Side-chain replacements in a minibinder against a bacterial antiterminator

The starting design was a 67-residue minibinder that laid an N-terminal loop and two helices against the glycerol-3-phosphate responsive antiterminator from Bacillota. All structures and effects on binding described here were computational predictions, not measurements.

Target sequence: MFDDGKFHVIPAVRSLKFFAEALRTEEEWILTSNCAHIGNLQSLSHKCHDANKKIIVNHEIVGGLGVDKTAFEFLKKMYHVDCVMGVHNIRLGMVKNEGMKTIQRITLSDSFALEQAAKSLQISKADAIELRPAYYAAEFLDYFKKIKDCCYIAGGFIDSIDTVDIMYRAGFNGITTSNEKLWNYQIR

Starting binder sequence: MDYEPDDREVAEYLAFLRHLKRRYRRDPSPKHRKRLERIYRRLIRAFRVRGDDKSVADLQKELRKVQ

Computed backbone of the complex, before any changes:
């Protein structure tokens, strides 16, 4: 994932009122954050695919969705989700077994979290990693890439073009952002 | 302009603020001070957008103590 030589500015849609705007960007991936639940996910997925987009779901915040094998089967077979984001390697392993791409989300809160992230990455089979918060993550990107050599994206409070540029120069393959004013920004 | 971070983003930035405060205490360089000030200002803006005047006031007070 994200290994196509492009820098990805991934729309993270928190409200359905911005979903149409996300569909009109040049980015191929759309992250449904807080706006998805079991009642609307089939429609959201269909709209993404009709627009030649791929849908990423954070399974932990889909309203009404469980965390068992059946829930992950629904994500693949009923909802046609392309990629699943989450924090737990075991659950992401079940998702991957259903034939979906996976993004492991890692939040860096302190030095203990850094140690746990390093241990988690040693065993991670995720297709890509999202590191949060973006400013802090940029300081450790090279260290983490030595542990797991894959594509990395940054997230968390990315609210300006300058921050996007910093993430690009740090070596991230992309970002997630809920700030719709950034969705059409092109890296120079 | 009026980007409103969610509760998770705020919590993540507060944790980052605690990290920056510890680093500045150990090494009060101008570089570390400027980064700390930047994060304070971002959090103040976030709480102002939320209408949380108490948090704004508390963070502004802390920011004024940074050298």
């Amino acid at each position: 994932m994200f290994d196509d030589g492009k820098f990805h500015v991934i729309p993270a849609v928190r409200s359905l009122k911005f979903f149409a705007e996300a569909l009109r960007t040049e980015e191929e991936w759309i992250l449904t954050s807080n706006c998805a639940h079991i009642g609307n996910l089939q429609s959201l997925s269909h709209k993404c695919h009709d627009a030649n987009k791929k849908i990423i779901v954070n399974h932990e915040i889909v309203g009404g969705l469980g965390v068992d094998k059946t829930a992950f089967e629904f994500l693949k077979k009923m909802y046609h989700v392309d990629c699943v984001m989450g924090v737990h390697n075991i659950r992401l392993g079940m998702v991957k077994n259903e034939g979906m791409k996976t993004i492991q989300r890692i939040t860096l809160s302190d030095s203990f979290a850094l140690e746990q992230a390093a241990k988690s990455l040693q065993i991670s089979k995720a297709d890509a990693i999202e590191l949060r918060p973006a400013y802090y993550a940029a300081e450790f990107l090279d260290y983490f890439k030595k542990i797991k050599d894959c594509c990395y994206i940054a997230g968390g409070f990315i609210d300006s073009i300058d921050t996007v540029d910093i993430m690009y120069r740090a070596g991230f393959n992309g970002i997630t952002t809920s700030n719709e004013k950034l969705w059409n920004y092109q890296i120079r | 302009m009026d980007y409103e971070p969610d509760d998770r983003e705020v919590a993540e930035y507060l944790a980052f603020l605690r990290h920056l405060k510890r680093r500045y205490r150990r090494d009060p360089s101008p570089k570390h001070r400027k980064r700390l000030e930047r994060i304070y200002r971002r959090l103040i803006r976030a709480f102002r957008v939320r209408g949380d005047d108490k948090s704004v006031a508390d963070l502004q007070k802390e920011l004024r103590k940074v050298q």

The binder's loop lay near target R14, its first helix ran past target R132, P133 and Y136, and its second helix reached target E139 and D159. All three segments touched target F157. Each round altered binder residues in the best design so far, called the baseline.

Round 1 tested Y3->L/E9->L. Y3 had rested against target R14, F157, D159, S178 and N179, while E9 formed a salt bridge with R14 and a hydrogen bond to the F157 backbone. The variant was predicted to bind much worse. It had no reliable placement on the target, perhaps because leucine can supply neither tyrosine's ring nor glutamate's polar bonds.

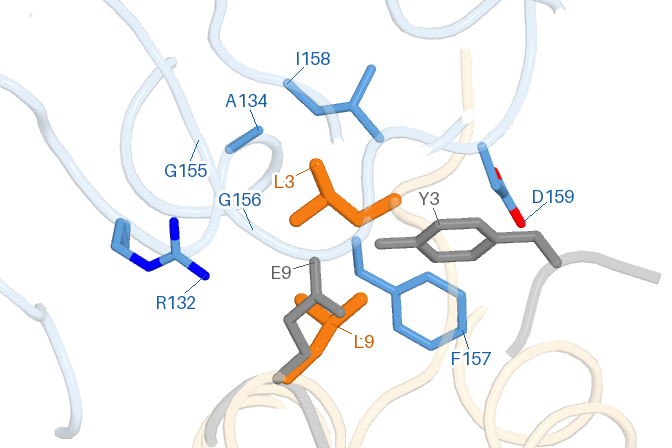
Y3->L/E9->L laid onto the earlier pose near target R132, F157 and D159, with old side chains in gray, new ones in orange and target residues in blue. Here and below, any dashes link polar atoms that lie close in one sampled model; the text goes by what most predictions agree on, which may be fewer bonds.

Round 2 evaluated R38->H, where the second-helix arginine had only grazed target Y135. This binder was expected to bind more strongly and became the baseline. H38 also just brushed Y135, while binder H19 switched its hydrogen bond from target Y136 to E139. The contacts offered no clear explanation for the gain.

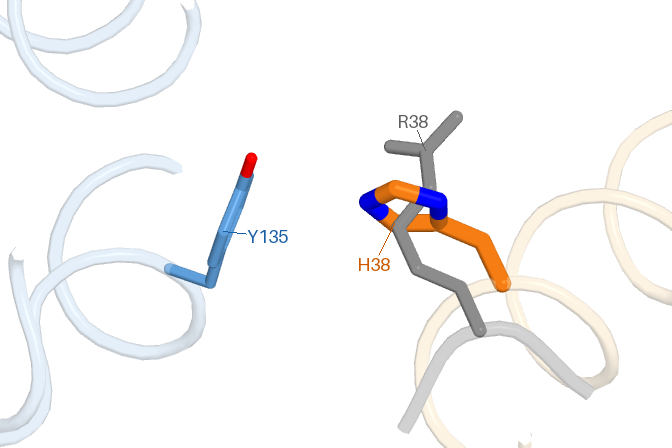
R38->H beside target Y135.

Round 3 compared Y3->F/D6->S/R18->D with the baseline. Y3 held its loop contacts, D6 paired with target R14, and R18 lay at the fringe of target S109. The predicted advantage went to the baseline. F3 lost R14 and F157, S6 scarcely reached R14, and D18 made no lasting contact. A looser hold on R14 was a plausible cause.

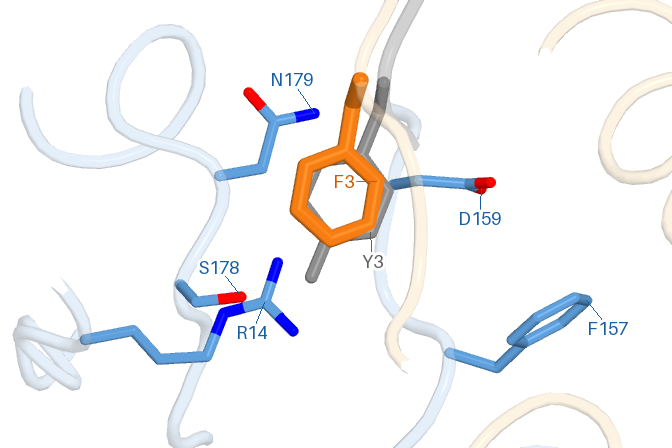
Y3->F among target R14, F157, D159, S178 and N179.

Round 4 tested Y13->M, replacing a first-helix ring that lay against target P133, Y135 and F157. The variant was modelled as binding worse. M13 retained only F157, suggesting that in this setting the slimmer side chain covered less of the nonpolar patch.

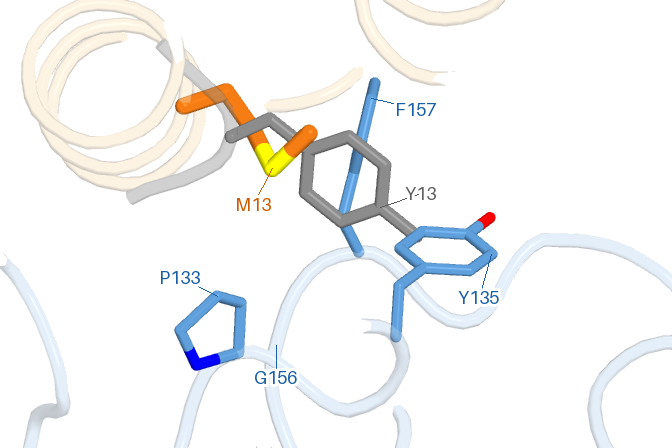
Y13->M near target P133, Y135 and F157.

Round 5 evaluated H19->W/L20->Q. H19 had touched target Y136 and hydrogen-bonded to E139, whereas L20 had no consistent partner. Binding was predicted to strengthen, and both replacements were kept. W19 spread across target S109, D110, S111, L114 and Y136, and Q20 grazed Y136. Binder R23 and K31 gained polar bonds to target Y136 and E139, respectively. Burial of the broad indole ring probably helped, although it was not tested alone.

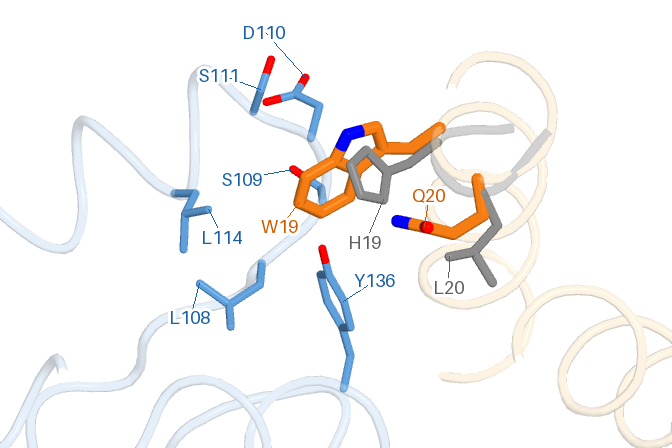
H19->W/L20->Q near target S109, L114 and Y136, with the old binder laid onto the new pose.

Round 6 compared E12->Q/Q20->R/R42->E with the baseline. E12 had touched target T107 and paired with R132, Q20 skimmed Y136, and R42 lay on F157 and paired with D159. The prediction heavily favored the baseline, and the variant found no dependable pose. Removing both salt bridges while placing an acid near D159 may have been responsible.

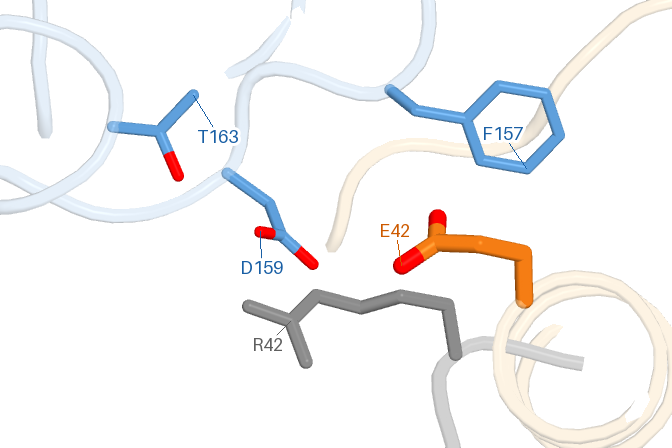
R42->E near target F157, D159 and T163.

Round 7 tested E9->S/F16->Y/R22->T. E9 had linked target R14 to the G156–F157 loop, F16 rested on P133 and Y136, and R22 had no regular contact. The variant was predicted to bind far worse, and its position was uncertain. Serine was probably too short to replace E9, though the added hydroxyl at position 16 could also have interfered.

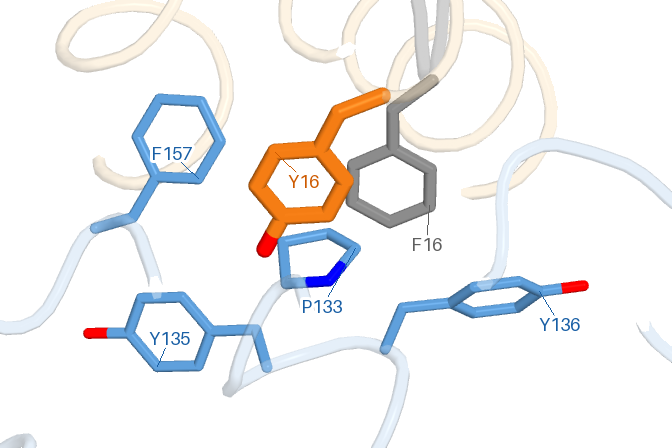
F16->Y among target P133, Y135, Y136 and F157.

Round 8 evaluated R35->K, at a second-helix residue that lay on target Y136 and formed a salt bridge with E139. This binder was computed to bind more strongly and became the baseline. K35 preserved both interactions, while binder K31 lost its bridge to E139. Binder E12, A15 and F16 gained packing against target R132, S109 and Y135, respectively, so the smaller charged group may have let the first helix settle closer.

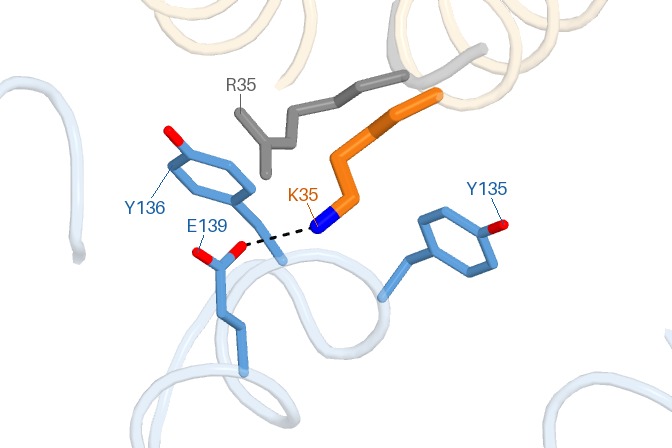
R35->K beside target Y135, Y136 and E139.

Round 9 compared Y3->N/R23->K/H38->M with the baseline. Y3 had touched target F157, D159 and N179, R23 bonded to Y136 and E139, and H38 lay against Y135. The baseline held a large predicted advantage. N3 made only glancing contacts, K23 kept the salt bridge but not the hydrogen bond, and M38 left Y135. The binder shifted, separating its P5 from target F157 and its D6 from R14, consistent with a loop that had lost its anchor.

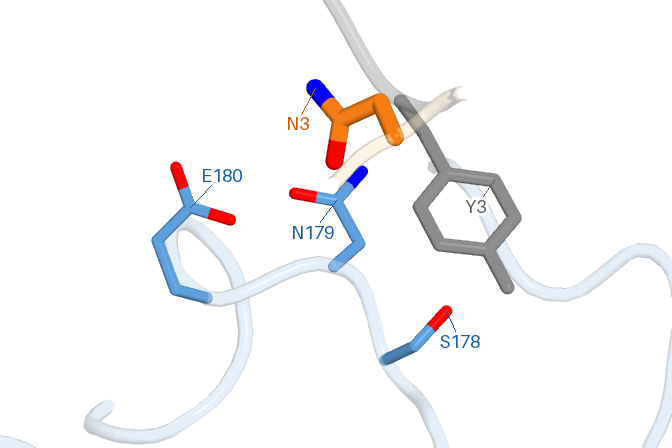
Y3->N near target S178, N179 and E180, with the old binder laid onto the new pose.

Round 10 tested R8->E/A15->G/E37->A. R8 had sat near the like-charged target R105, A15 rested on S109, and E37 had no stable target contact. The variant was expected to bind worse. E8 formed a salt bridge with R105, but G15 hardly reached S109 and A37 remained uninvolved. Glycine's lost packing and low helix propensity may have outweighed the new charge pair.

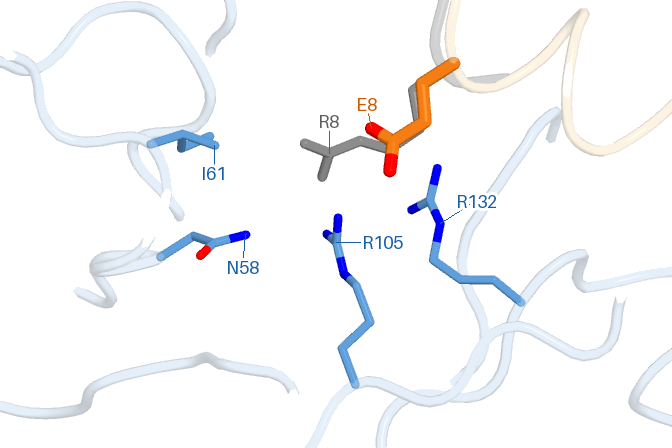
R8->E near target R105 and R132.

Round 11 evaluated Y13->M/F16->A/R42->N. Y13 had covered target P133 and F157, F16 touched P133, Y135 and Y136, and R42 contacted F157 and paired with D159. This binder was predicted to bind more strongly, and all three replacements were carried forward. M13 now reached both P133 and F157, A16 kept Y136, and N42 kept F157 without the salt bridge. Binder Q20 packed against target Y136, and K35 hydrogen-bonded to its backbone. Smaller side chains may together have allowed a closer fit, which would explain why methionine fared differently than in round 4.

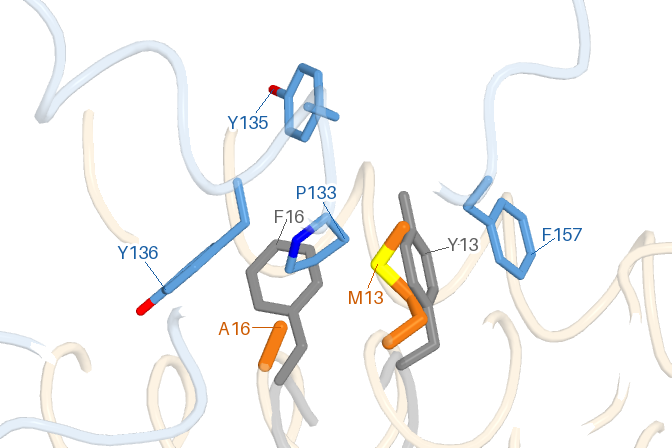
F16->A/Y13->M against target P133, Y135, Y136 and F157.

Round 12 compared M1->S/R8->E/A46->G with the baseline. M1 had made a backbone hydrogen bond to target K181, R8 still faced R105, and A46 lay on F157. The predicted advantage went to the variant, which became the baseline. S1 hydrogen-bonded to the D159 backbone, E8 bridged both R105 and R132, and G46 only brushed F157. Turning repulsion into attraction probably contributed, though round 10 showed that E8 did not guarantee a gain.

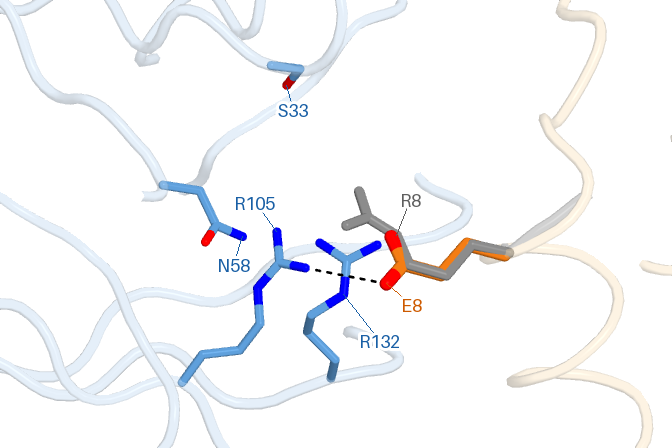
R8->E among target S33, N58, R105 and R132.

Round 13 tested E4->D/E12->F/Q20->M. E4 had bonded through its backbone to target R14, E12 lay on T107 and P133 and paired with R132, and Q20 hydrogen-bonded to Y136. The variant was modelled as binding much worse, with no trustworthy pose. A bulky, uncharged ring beside R132 was a likely cause, and methionine also lacked glutamine's hydrogen-bonding amide.

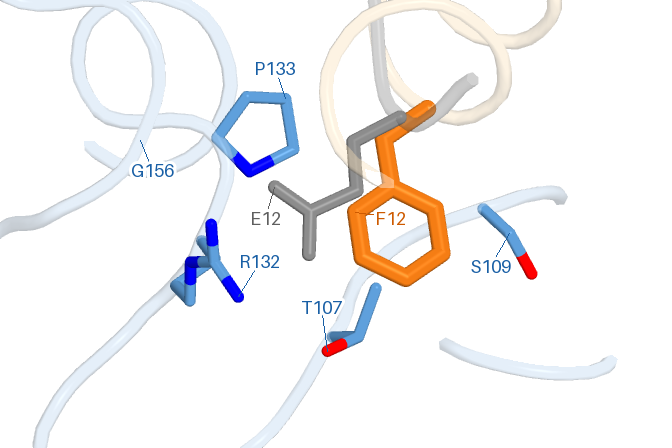
E12->F near target T107, R132 and P133.

Round 14 evaluated M13->Y/A16->I. M13 had touched target P133 and F157, and A16 touched Y136. Predicted binding was about as strong as before, and the baseline stayed. Y13 kept the same partners and I16 added P133, but binder K35 and I39 lost packing on target Y136 and Y135, respectively. Gains on one helix apparently offset losses on the other.

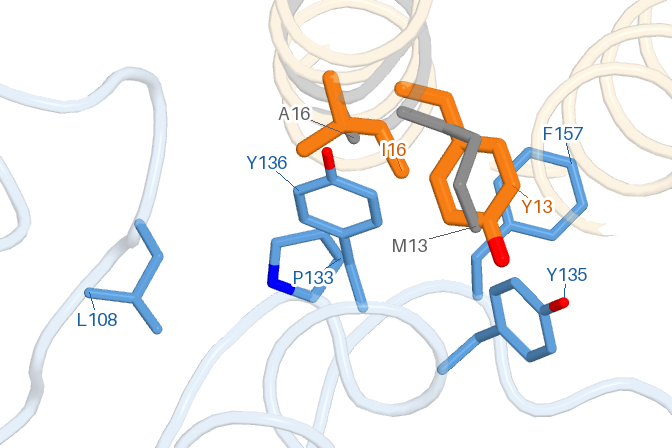
M13->Y/A16->I near target P133, Y135, Y136 and F157.

Round 15 compared R45->A with the baseline, in which this second-helix arginine paired with target D159. The prediction was roughly a tie, and R45 was retained. A45 made no sustained contact, suggesting that the salt bridge added little, as is common for pairs exposed to water.

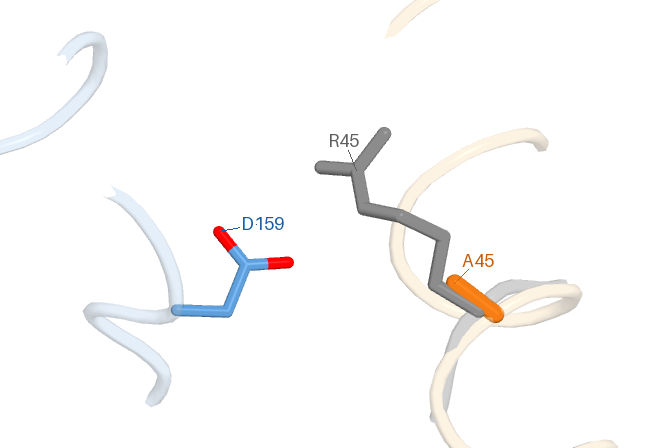
R45->A beside target D159.

The best design came from round 12 and carried M1->S/R8->E/Y13->M/A16/H19->W/L20->Q/R35->K/R38->H/R42->N/A46->G, with A16 standing in place of the original F16. Its interface was modelled with confidence, and it was predicted to bind far better than the starting design.

Final binder sequence: SDYEPDDEEVAEMLAALRWQKRRYRRDPSPKHRKKLEHIYRNLIRGFRVRGDDKSVADLQKELRKVQ

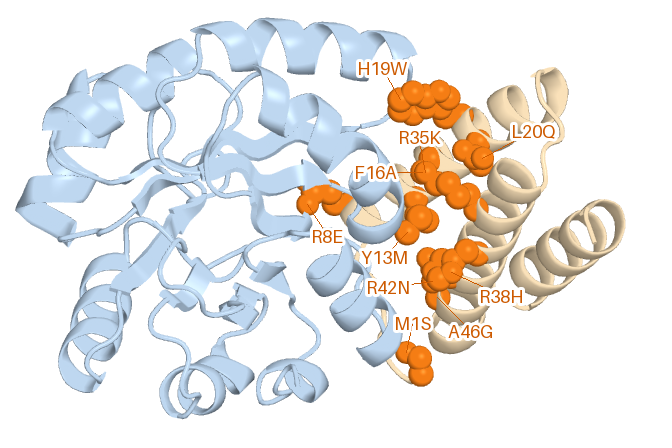
The final complex, with the target in pale blue, the binder in pale orange and side chains that differ from the start as orange spheres.

Overall, the predictions favored acidic binder residues facing the target's arginines: D6 and E9 at R14, E8 at R105 and R132, and E12 at R132. They also favored tyrosine at binder position 3, tryptophan at 19 against the target surface around L114, Y136 and F140, and glutamine at 20 bonding to Y136. Binder R23 and K35 supplied positive charge opposite target E139, and H38 rested on Y135. Positions 13 and 16 accepted more than one pairing of side chains over target P133, Y136 and F157, while salt bridges to D159 appeared individually dispensable. The changes to avoid were replacing binder E9 or E12, which always accompanied loss of a reliable pose, and replacing Y3, which always accompanied weaker predicted binding, although none of these was tested alone.